Nanobody mutations against a Flavobacteriaceae secretion protein

The surface that the nanobody covers on this Flavobacteriaceae secretion protein consists of beta strands and their adjoining loops, with hydrophobic side chains lying among polar and charged ones. All structures and binding effects described here are computed, and none comes from a measurement.

Target sequence: MKTLKNILVGIALIATTLGLHANDARIIVSEENNVTITEENDLVEVSVLNTQQEMFQLLIISPEGKIVFDGFLGNEASLGKQFDFNSAAAGTYKFKFVTGSGATFSYDVTAGN

Starting nanobody sequence: QVQLQESGGGLVQAGGSLRLSCAASGNLSSFLLAGWYRQAPGKERELVAGISLLGSTYYADSVKGRFTISRDNAKNTVYLQMNSLKPEDTAVYYCAVIRGSIRSPSEGNAYWGQGTQVTVSS

Predicted starting complex, target first:
Amino acid sequence: MKTLKNILVGIALIATTLGLHANDARIIVSEENNVTITEENDLVEVSVLNTQQEMFQLLIISPEGKIVFDGFLGNEASLGKQFDFNSAAAGTYKFKFVTGSGATFSYDVTAGN
Amino acid sequence: QVQLQESGGGLVQAGGSLRLSCAASGNLSSFLLAGWYRQAPGKERELVAGISLLGSTYYADSVKGRFTISRDNAKNTVYLQMNSLKPEDTAVYYCAVIRGSIRSPSEGNAYWGQGTQVTVSS
Repeated sequence: MKTLKNILVGIALIATTLGLHANDARIIVSEENNVTITEENDLVEVSVLNTQQEMFQLLIISPEGKIVFDGFLGNEASLGKQFDFNSAAAGTYKFKFVTGSGATFSYDVTAGN
Repeated sequence: QVQLQESGGGLVQAGGSLRLSCAASGNLSSFLLAGWYRQAPGKERELVAGISLLGSTYYADSVKGRFTISRDNAKNTVYLQMNSLKPEDTAVYYCAVIRGSIRSPSEGNAYWGQGTQVTVSS
């Protein structure tokens, strides 16, 4: 929904997203390292609860090992970004997070067609 | 095992420019993130600018439009071009890098330089 894409500034975003998308949404990551990743209709949504307001960087690596996204999510208290996998090849993508404090962690995300 | 050497700090008049360099030693084939932080006396360390492996950049609002971060992968060196300097930019500037691999799920290691003083006089 268009309203949900603008809810990046809303405090109820995470709870609303989980409740509203539960019927069709697939939960891939639920609040691990303050990260939530969901998928619905080939849209993968990344949400970060960033209480320390540190910088977050995201890299998305394709099943073939190619970097298909490398960008900063920002340092605001609530971060979010959607990725359209409608035209992406089917497979397991790696979503690697890098923080300004030096932490790194990643999740496998099966997506695409 | 990564050592960082900052250079280019000093004393400059308001409105002037400085270019900071951060050279990484050792066998650093790539780093996932490189950044510049600064800390003024009595203040918390703050992120000034960051640059990713593929060259995406991040800037704090206080320096956006005045500072430019860049990277020379062949030299394992990160630069901060600082233009239109203000007295509020006076601080110790620290380089930091996160070493890691895009193919590995392992946690990256953060490395910090010793810092270089930038003093902007009015």

Numbering is sequential along each chain and follows no antibody scheme. Each design is built on and compared with the template, the best nanobody up to that point. Mutations are always in the binder.

I51F+S56A, in CDR2, is predicted to bind much more weakly. Position 51 only grazes target F72, before and after. A56 still rests on F72 but lacks the hydroxyl with which serine hydrogen bonds to the target's D70 backbone. That loss may matter, though it cannot be separated from the added bulk at 51.

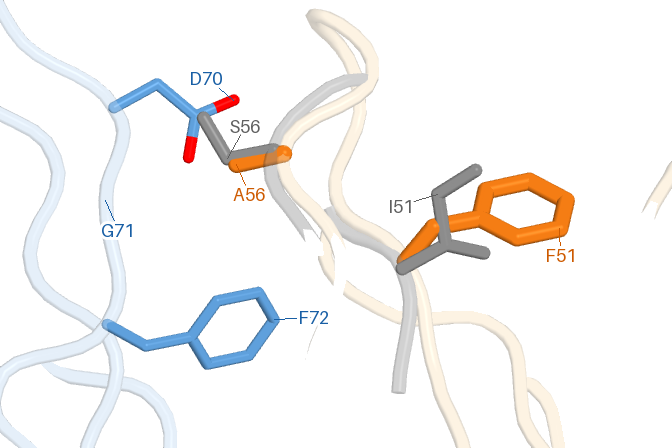
I51F+S56A beside target D70, G71 and F72, with old side chains gray, new ones orange and target residues blue. Throughout, dashed lines are the polar contacts of just the one model drawn; the discussion ignores those that don't recur across predictions.

With Y58R, also in CDR2, predicted binding is reduced. The tyrosine lies against target M55, F72 and N75 and hydrogen bonds to N75. Arginine keeps that bond and the M55 and F72 contacts, and adds packing on target G74 and a salt bridge to E76. A flexible, charged chain seems a poorer partner for this hydrophobic patch than a flat ring.

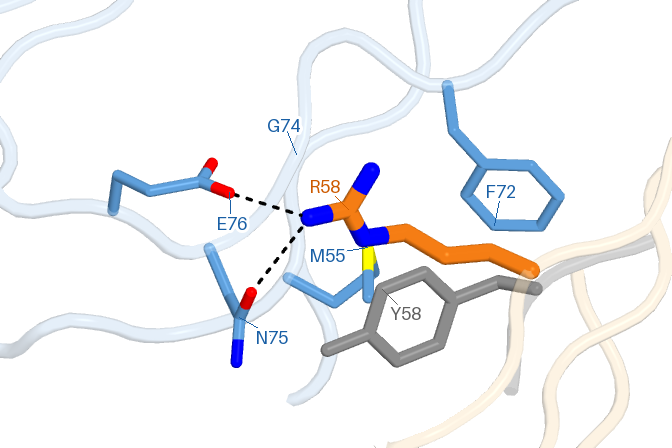
Y58R with target M55, F72, G74, N75 and E76.

A110F, in CDR3, raises predicted affinity. Alanine hardly reaches target S101 and G102, whereas phenylalanine packs against both. Covering these small residues probably outweighs the contact that binder I98 loses with target V98. A110F enters the template.

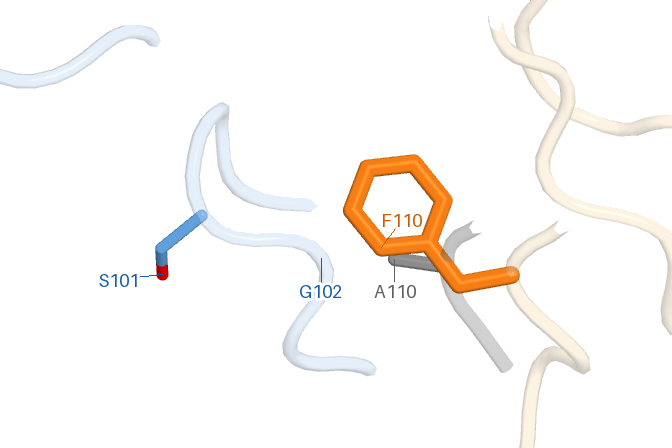
A110F next to target S101 and G102.

For I51H+Y58L, predicted affinity falls sharply. Histidine, like isoleucine, only brushes target F72. Leucine packs on target M55, F72 and G74 but gives up N75, hydrogen bond included, and contacts also shift along CDR3. Either mutation could be responsible.

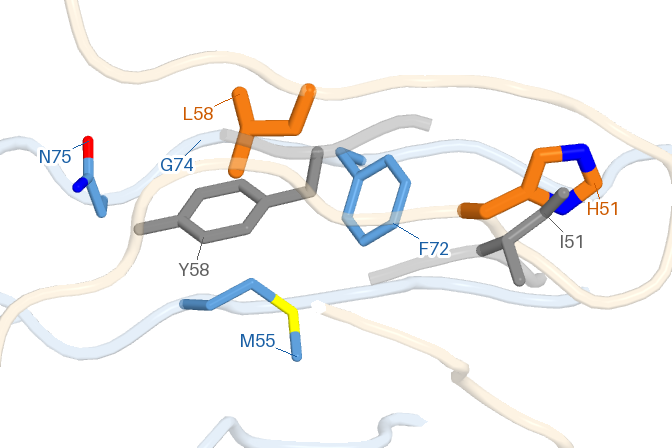
I51H+Y58L with target M55, F72, G74 and N75.

Y58N is predicted to destabilize the complex greatly. Asparagine still touches target M55 and F72 but no longer engages N75. A polar group evidently needs the length to reach that residue, and a small amide offers little hydrophobic surface.

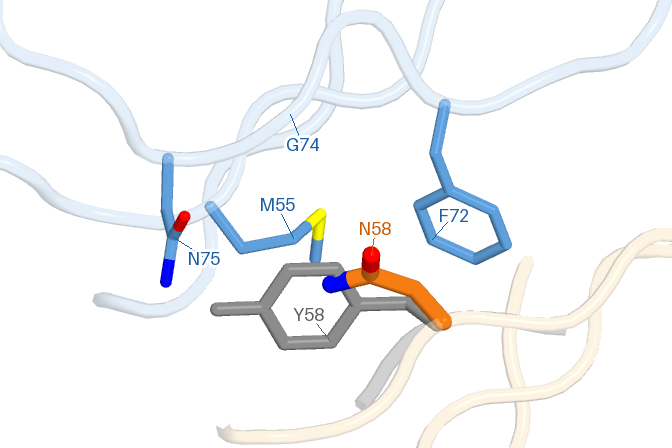
Y58N with target M55, F72, G74 and N75.

G108P, in CDR3, leaves predicted binding essentially unchanged. Glycine's backbone hydrogen bond to target T104 gives way to packing by proline, which has no backbone NH. The exchange appears even, and the template keeps glycine.

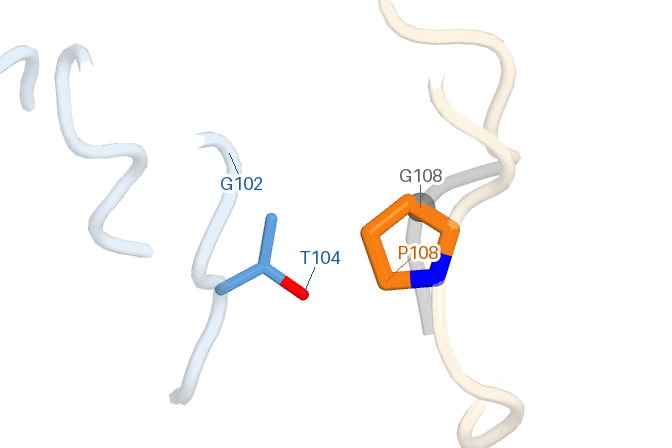
G108P near target G102 and T104.

S52H, in CDR2, is predicted to bind far more weakly. Serine hydrogen bonds to target D70 while sitting against F72, and a bulky ring may not fit there. The variant cannot be placed on the target with confidence, so its contacts are unknown.

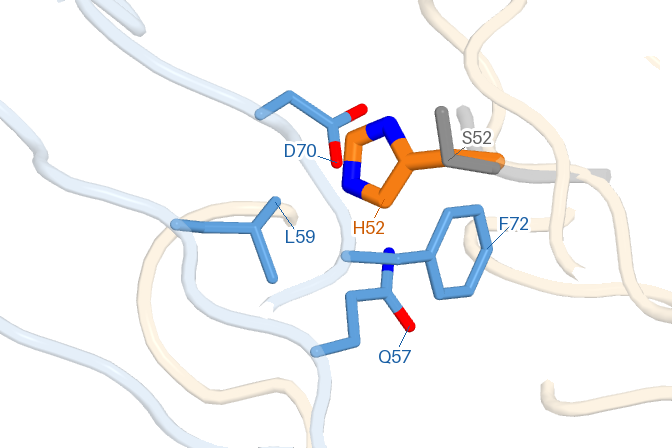
S52H laid onto the earlier design's pose, with target Q57, L59, D70 and F72.

Predicted binding is improved by R103T, in CDR3. Arginine skims target E64 and G65, and threonine skims G65 and K94. Such faint contacts do not explain the gain, although removing a positive charge near a lysine could help. R103T is carried forward.

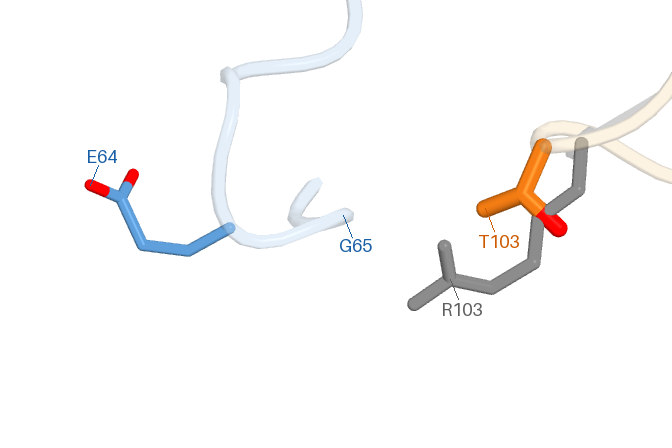
R103T near target E64 and G65.

I51E+G108L brings a large decrease in predicted affinity. Glutamate remains marginal to target F72. Leucine loses glycine's backbone bond to target T104 and scarcely meets K96, while binder F110 slips off target S101. Proline's packing on T104 has no counterpart here, but the new charge at 51 could equally be the cause.

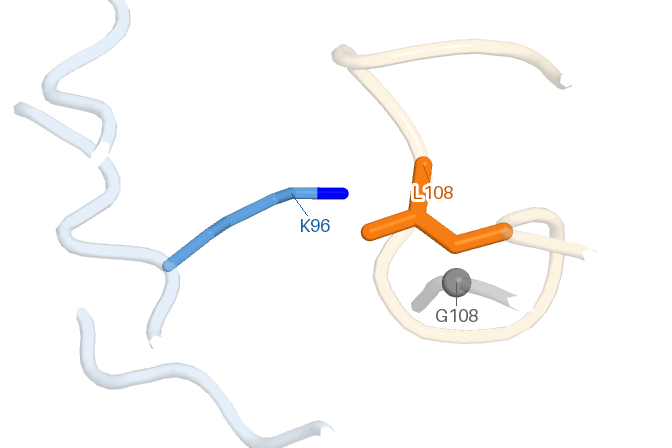
G108L near target K96, with the old binder laid onto the new pose.

With F110Y, predicted affinity drops steeply. The ring stays on target G102 but leaves S101, and binder I102 loses target I61. The added hydroxyl may be hard to accommodate and may displace CDR3, though the contacts hardly account for so large an effect.

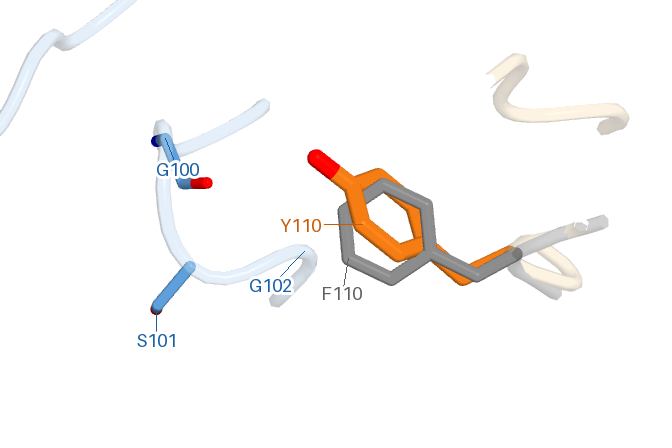
F110Y with target G100, S101 and G102.

T103S is predicted to bind more weakly. Serine keeps the faint contact with target K94 and loses the one with G65. Since threonine fares better than both arginine and serine, its compact, branched shape may help to hold the loop.

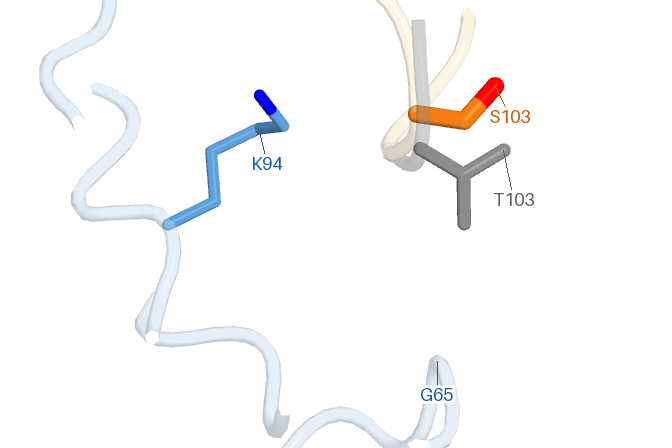
T103S near target G65 and K94.

L33F+R99S, in CDR1 and CDR3 respectively, is predicted to stabilize the complex. In the template, L33 packs only on target F72, and phenylalanine extends this to M55. Neither residue at 99 holds a steady contact. Elsewhere, binder L53 gains target L59, and binder I98 gains target V98 and G102. Fuller hydrophobic packing is a plausible cause, but the credit belongs to the pair, and both join the template.

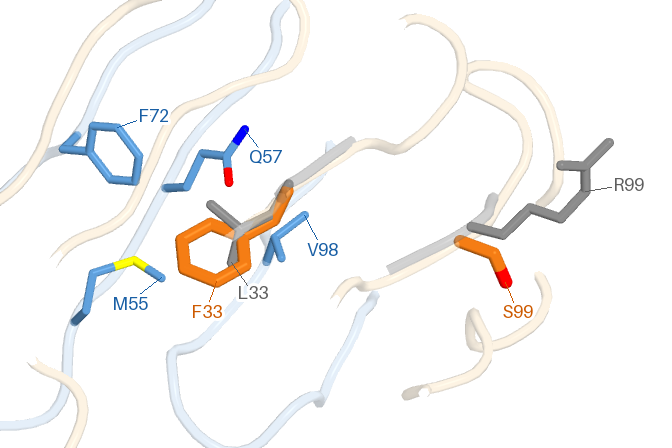
L33F+R99S with target M55, Q57, F72 and V98.

Predicted binding is severely reduced for L32Y+S52Y. In CDR1, L32 packs on target K96 and V98 and makes a backbone hydrogen bond to Q57, while binder S52 bonds to target D70. The variant's placement is too uncertain to show what replaces these contacts. Crowding at 52 would agree with S52H, but L32Y may contribute.

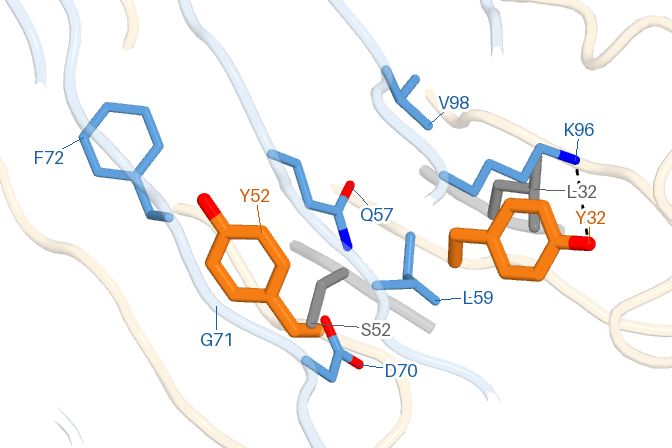
L32Y+S52Y with target Q57, L59, D70, G71, F72, K96 and V98.

G50M, in CDR2, is predicted to destabilize the complex strongly. Glycine is barely in reach of target F72, and methionine packs on both M55 and F72. However, binder F33 and L47 lose M55, F33 shifts to target Q57 and V98, and binder L32 leaves target K96. The new side chain seems to take room that its neighbors need.

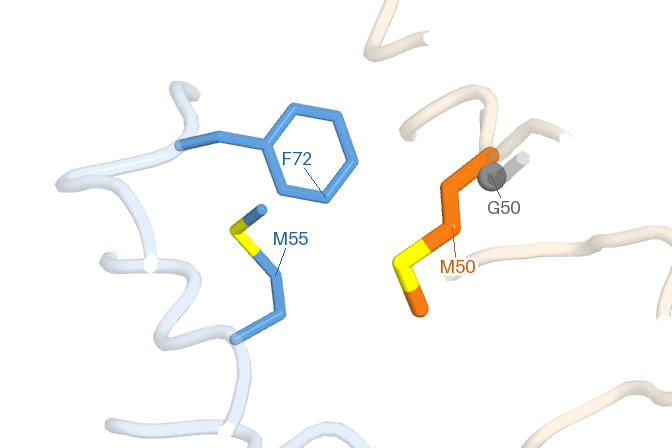
G50M against target M55 and F72.

F110H makes no appreciable difference to predicted affinity. Histidine keeps the packing on target G102 and trades that on S101 for a hydrogen bond to its backbone, apparently a fair substitute. Phenylalanine stays.

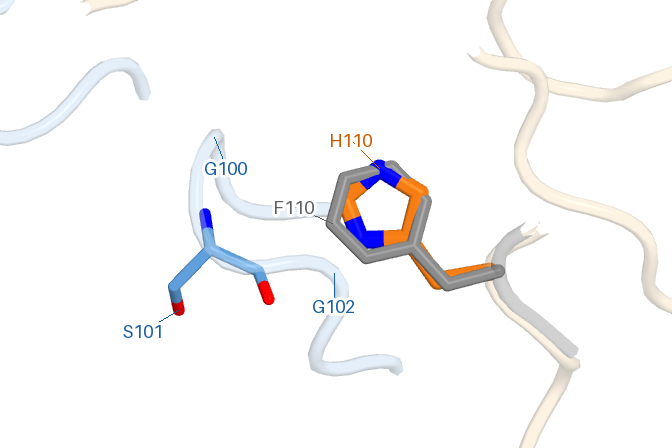
F110H with target G100, S101 and G102.

Predicted binding is about the same with E107R, in CDR3. Glutamate grazes target T104, and arginine grazes G102, A103 and T104. Neither forms a salt bridge with the target, which may be why reversing the charge matters so little. The template keeps glutamate.

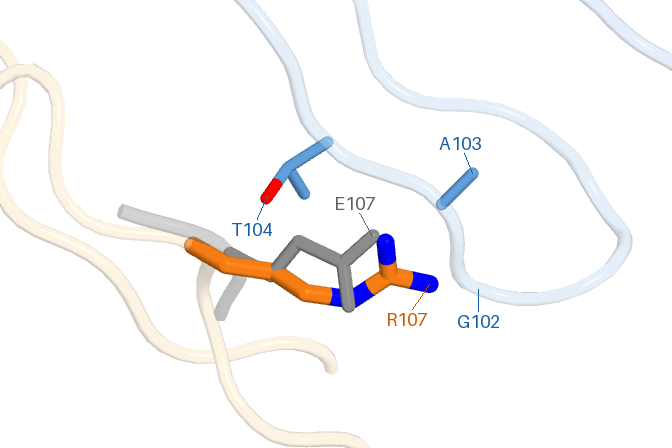
E107R near target G102, A103 and T104.

F110L also leaves predicted affinity roughly level, and is not adopted. Leucine packs on target G102 without S101, so losing S101 is unlikely by itself to explain the tyrosine result. The site seems to want more bulk than alanine and less length than tyrosine, aromatic or not.

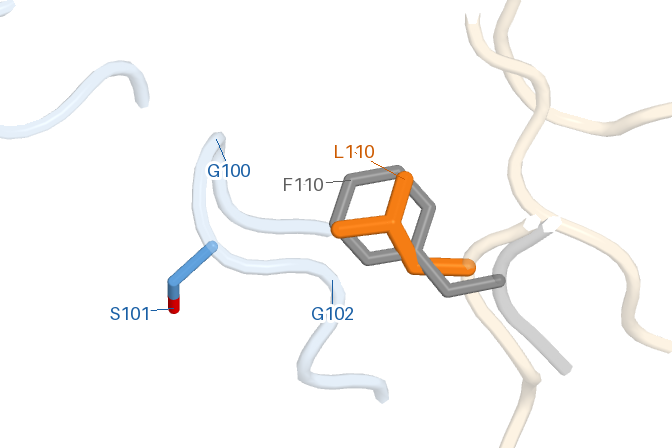
F110L with target G100, S101 and G102.

Y58L on its own is predicted to bind much more weakly. As before, leucine packs on target M55, F72 and G74 but abandons N75. This mutation could therefore account for the I51H+Y58L result without any effect from histidine. The largest losses at 58 accompany loss of N75, while arginine, which keeps it, costs less.

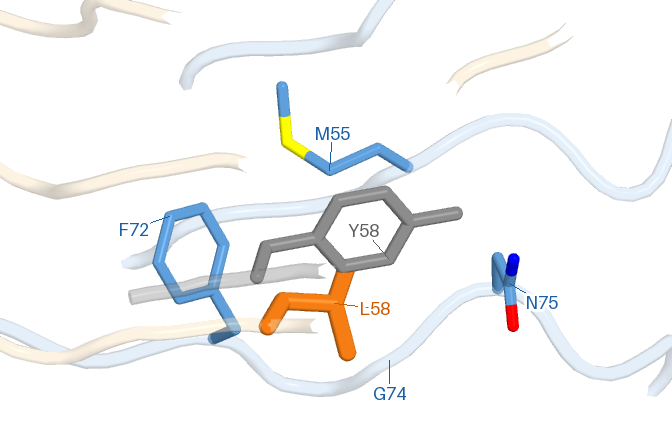
Y58L with target M55, F72, G74 and N75.

The best design overall is L33F+R99S+R103T+A110F. It is predicted to bind far more tightly than the starting nanobody, and its interface is modelled with confidence.

Final nanobody sequence: QVQLQESGGGLVQAGGSLRLSCAASGNLSSFLFAGWYRQAPGKERELVAGISLLGSTYYADSVKGRFTISRDNAKNTVYLQMNSLKPEDTAVYYCAVISGSITSPSEGNFYWGQGTQVTVSS

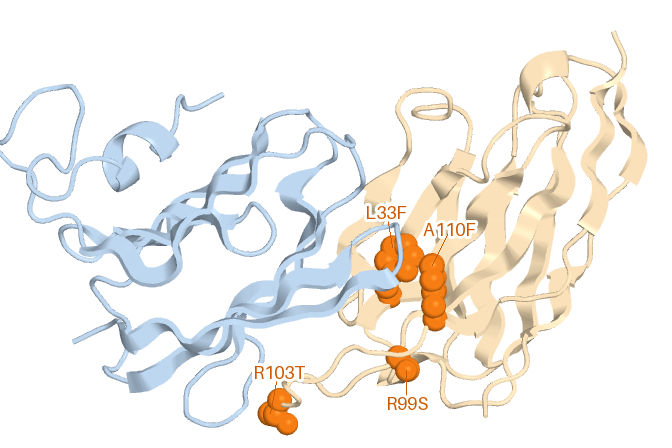
The whole final complex, with the target pale blue, the binder pale orange and side chains that differ from the start as orange spheres.

The predictions favor a binder that covers target M55 and F72 with aromatic side chains and satisfies the polar residues beside them. Binder Y58 does both by also bonding to target N75, and F33, supported only together with S99, shares the patch. Small hydroxyl side chains at binder 52 and 56 bond to target D70, and glycine at 50 appears to leave needed space. Binder L53, L54 and I102 cover the hydrophobic group of target L59, I61 and I67, while binder L32 and I98 meet target V98. Framework L47 packs on target M55 and Y37 bonds to the target's G100 backbone. Of these aliphatic and framework positions, none was varied alone.

In CDR3, the predictions favor phenylalanine, histidine or leucine at 110 over target G102, and threonine at 103. The backbone of this loop bonds to target K96 and T104, although proline at 108 and arginine at 107 are tolerated. They disfavor bulk at 50 and 52, tyrosine at 110, and every replacement tried for Y58. Position 51 remains unresolved, because it changed only alongside other mutations, in designs all predicted to bind much more weakly.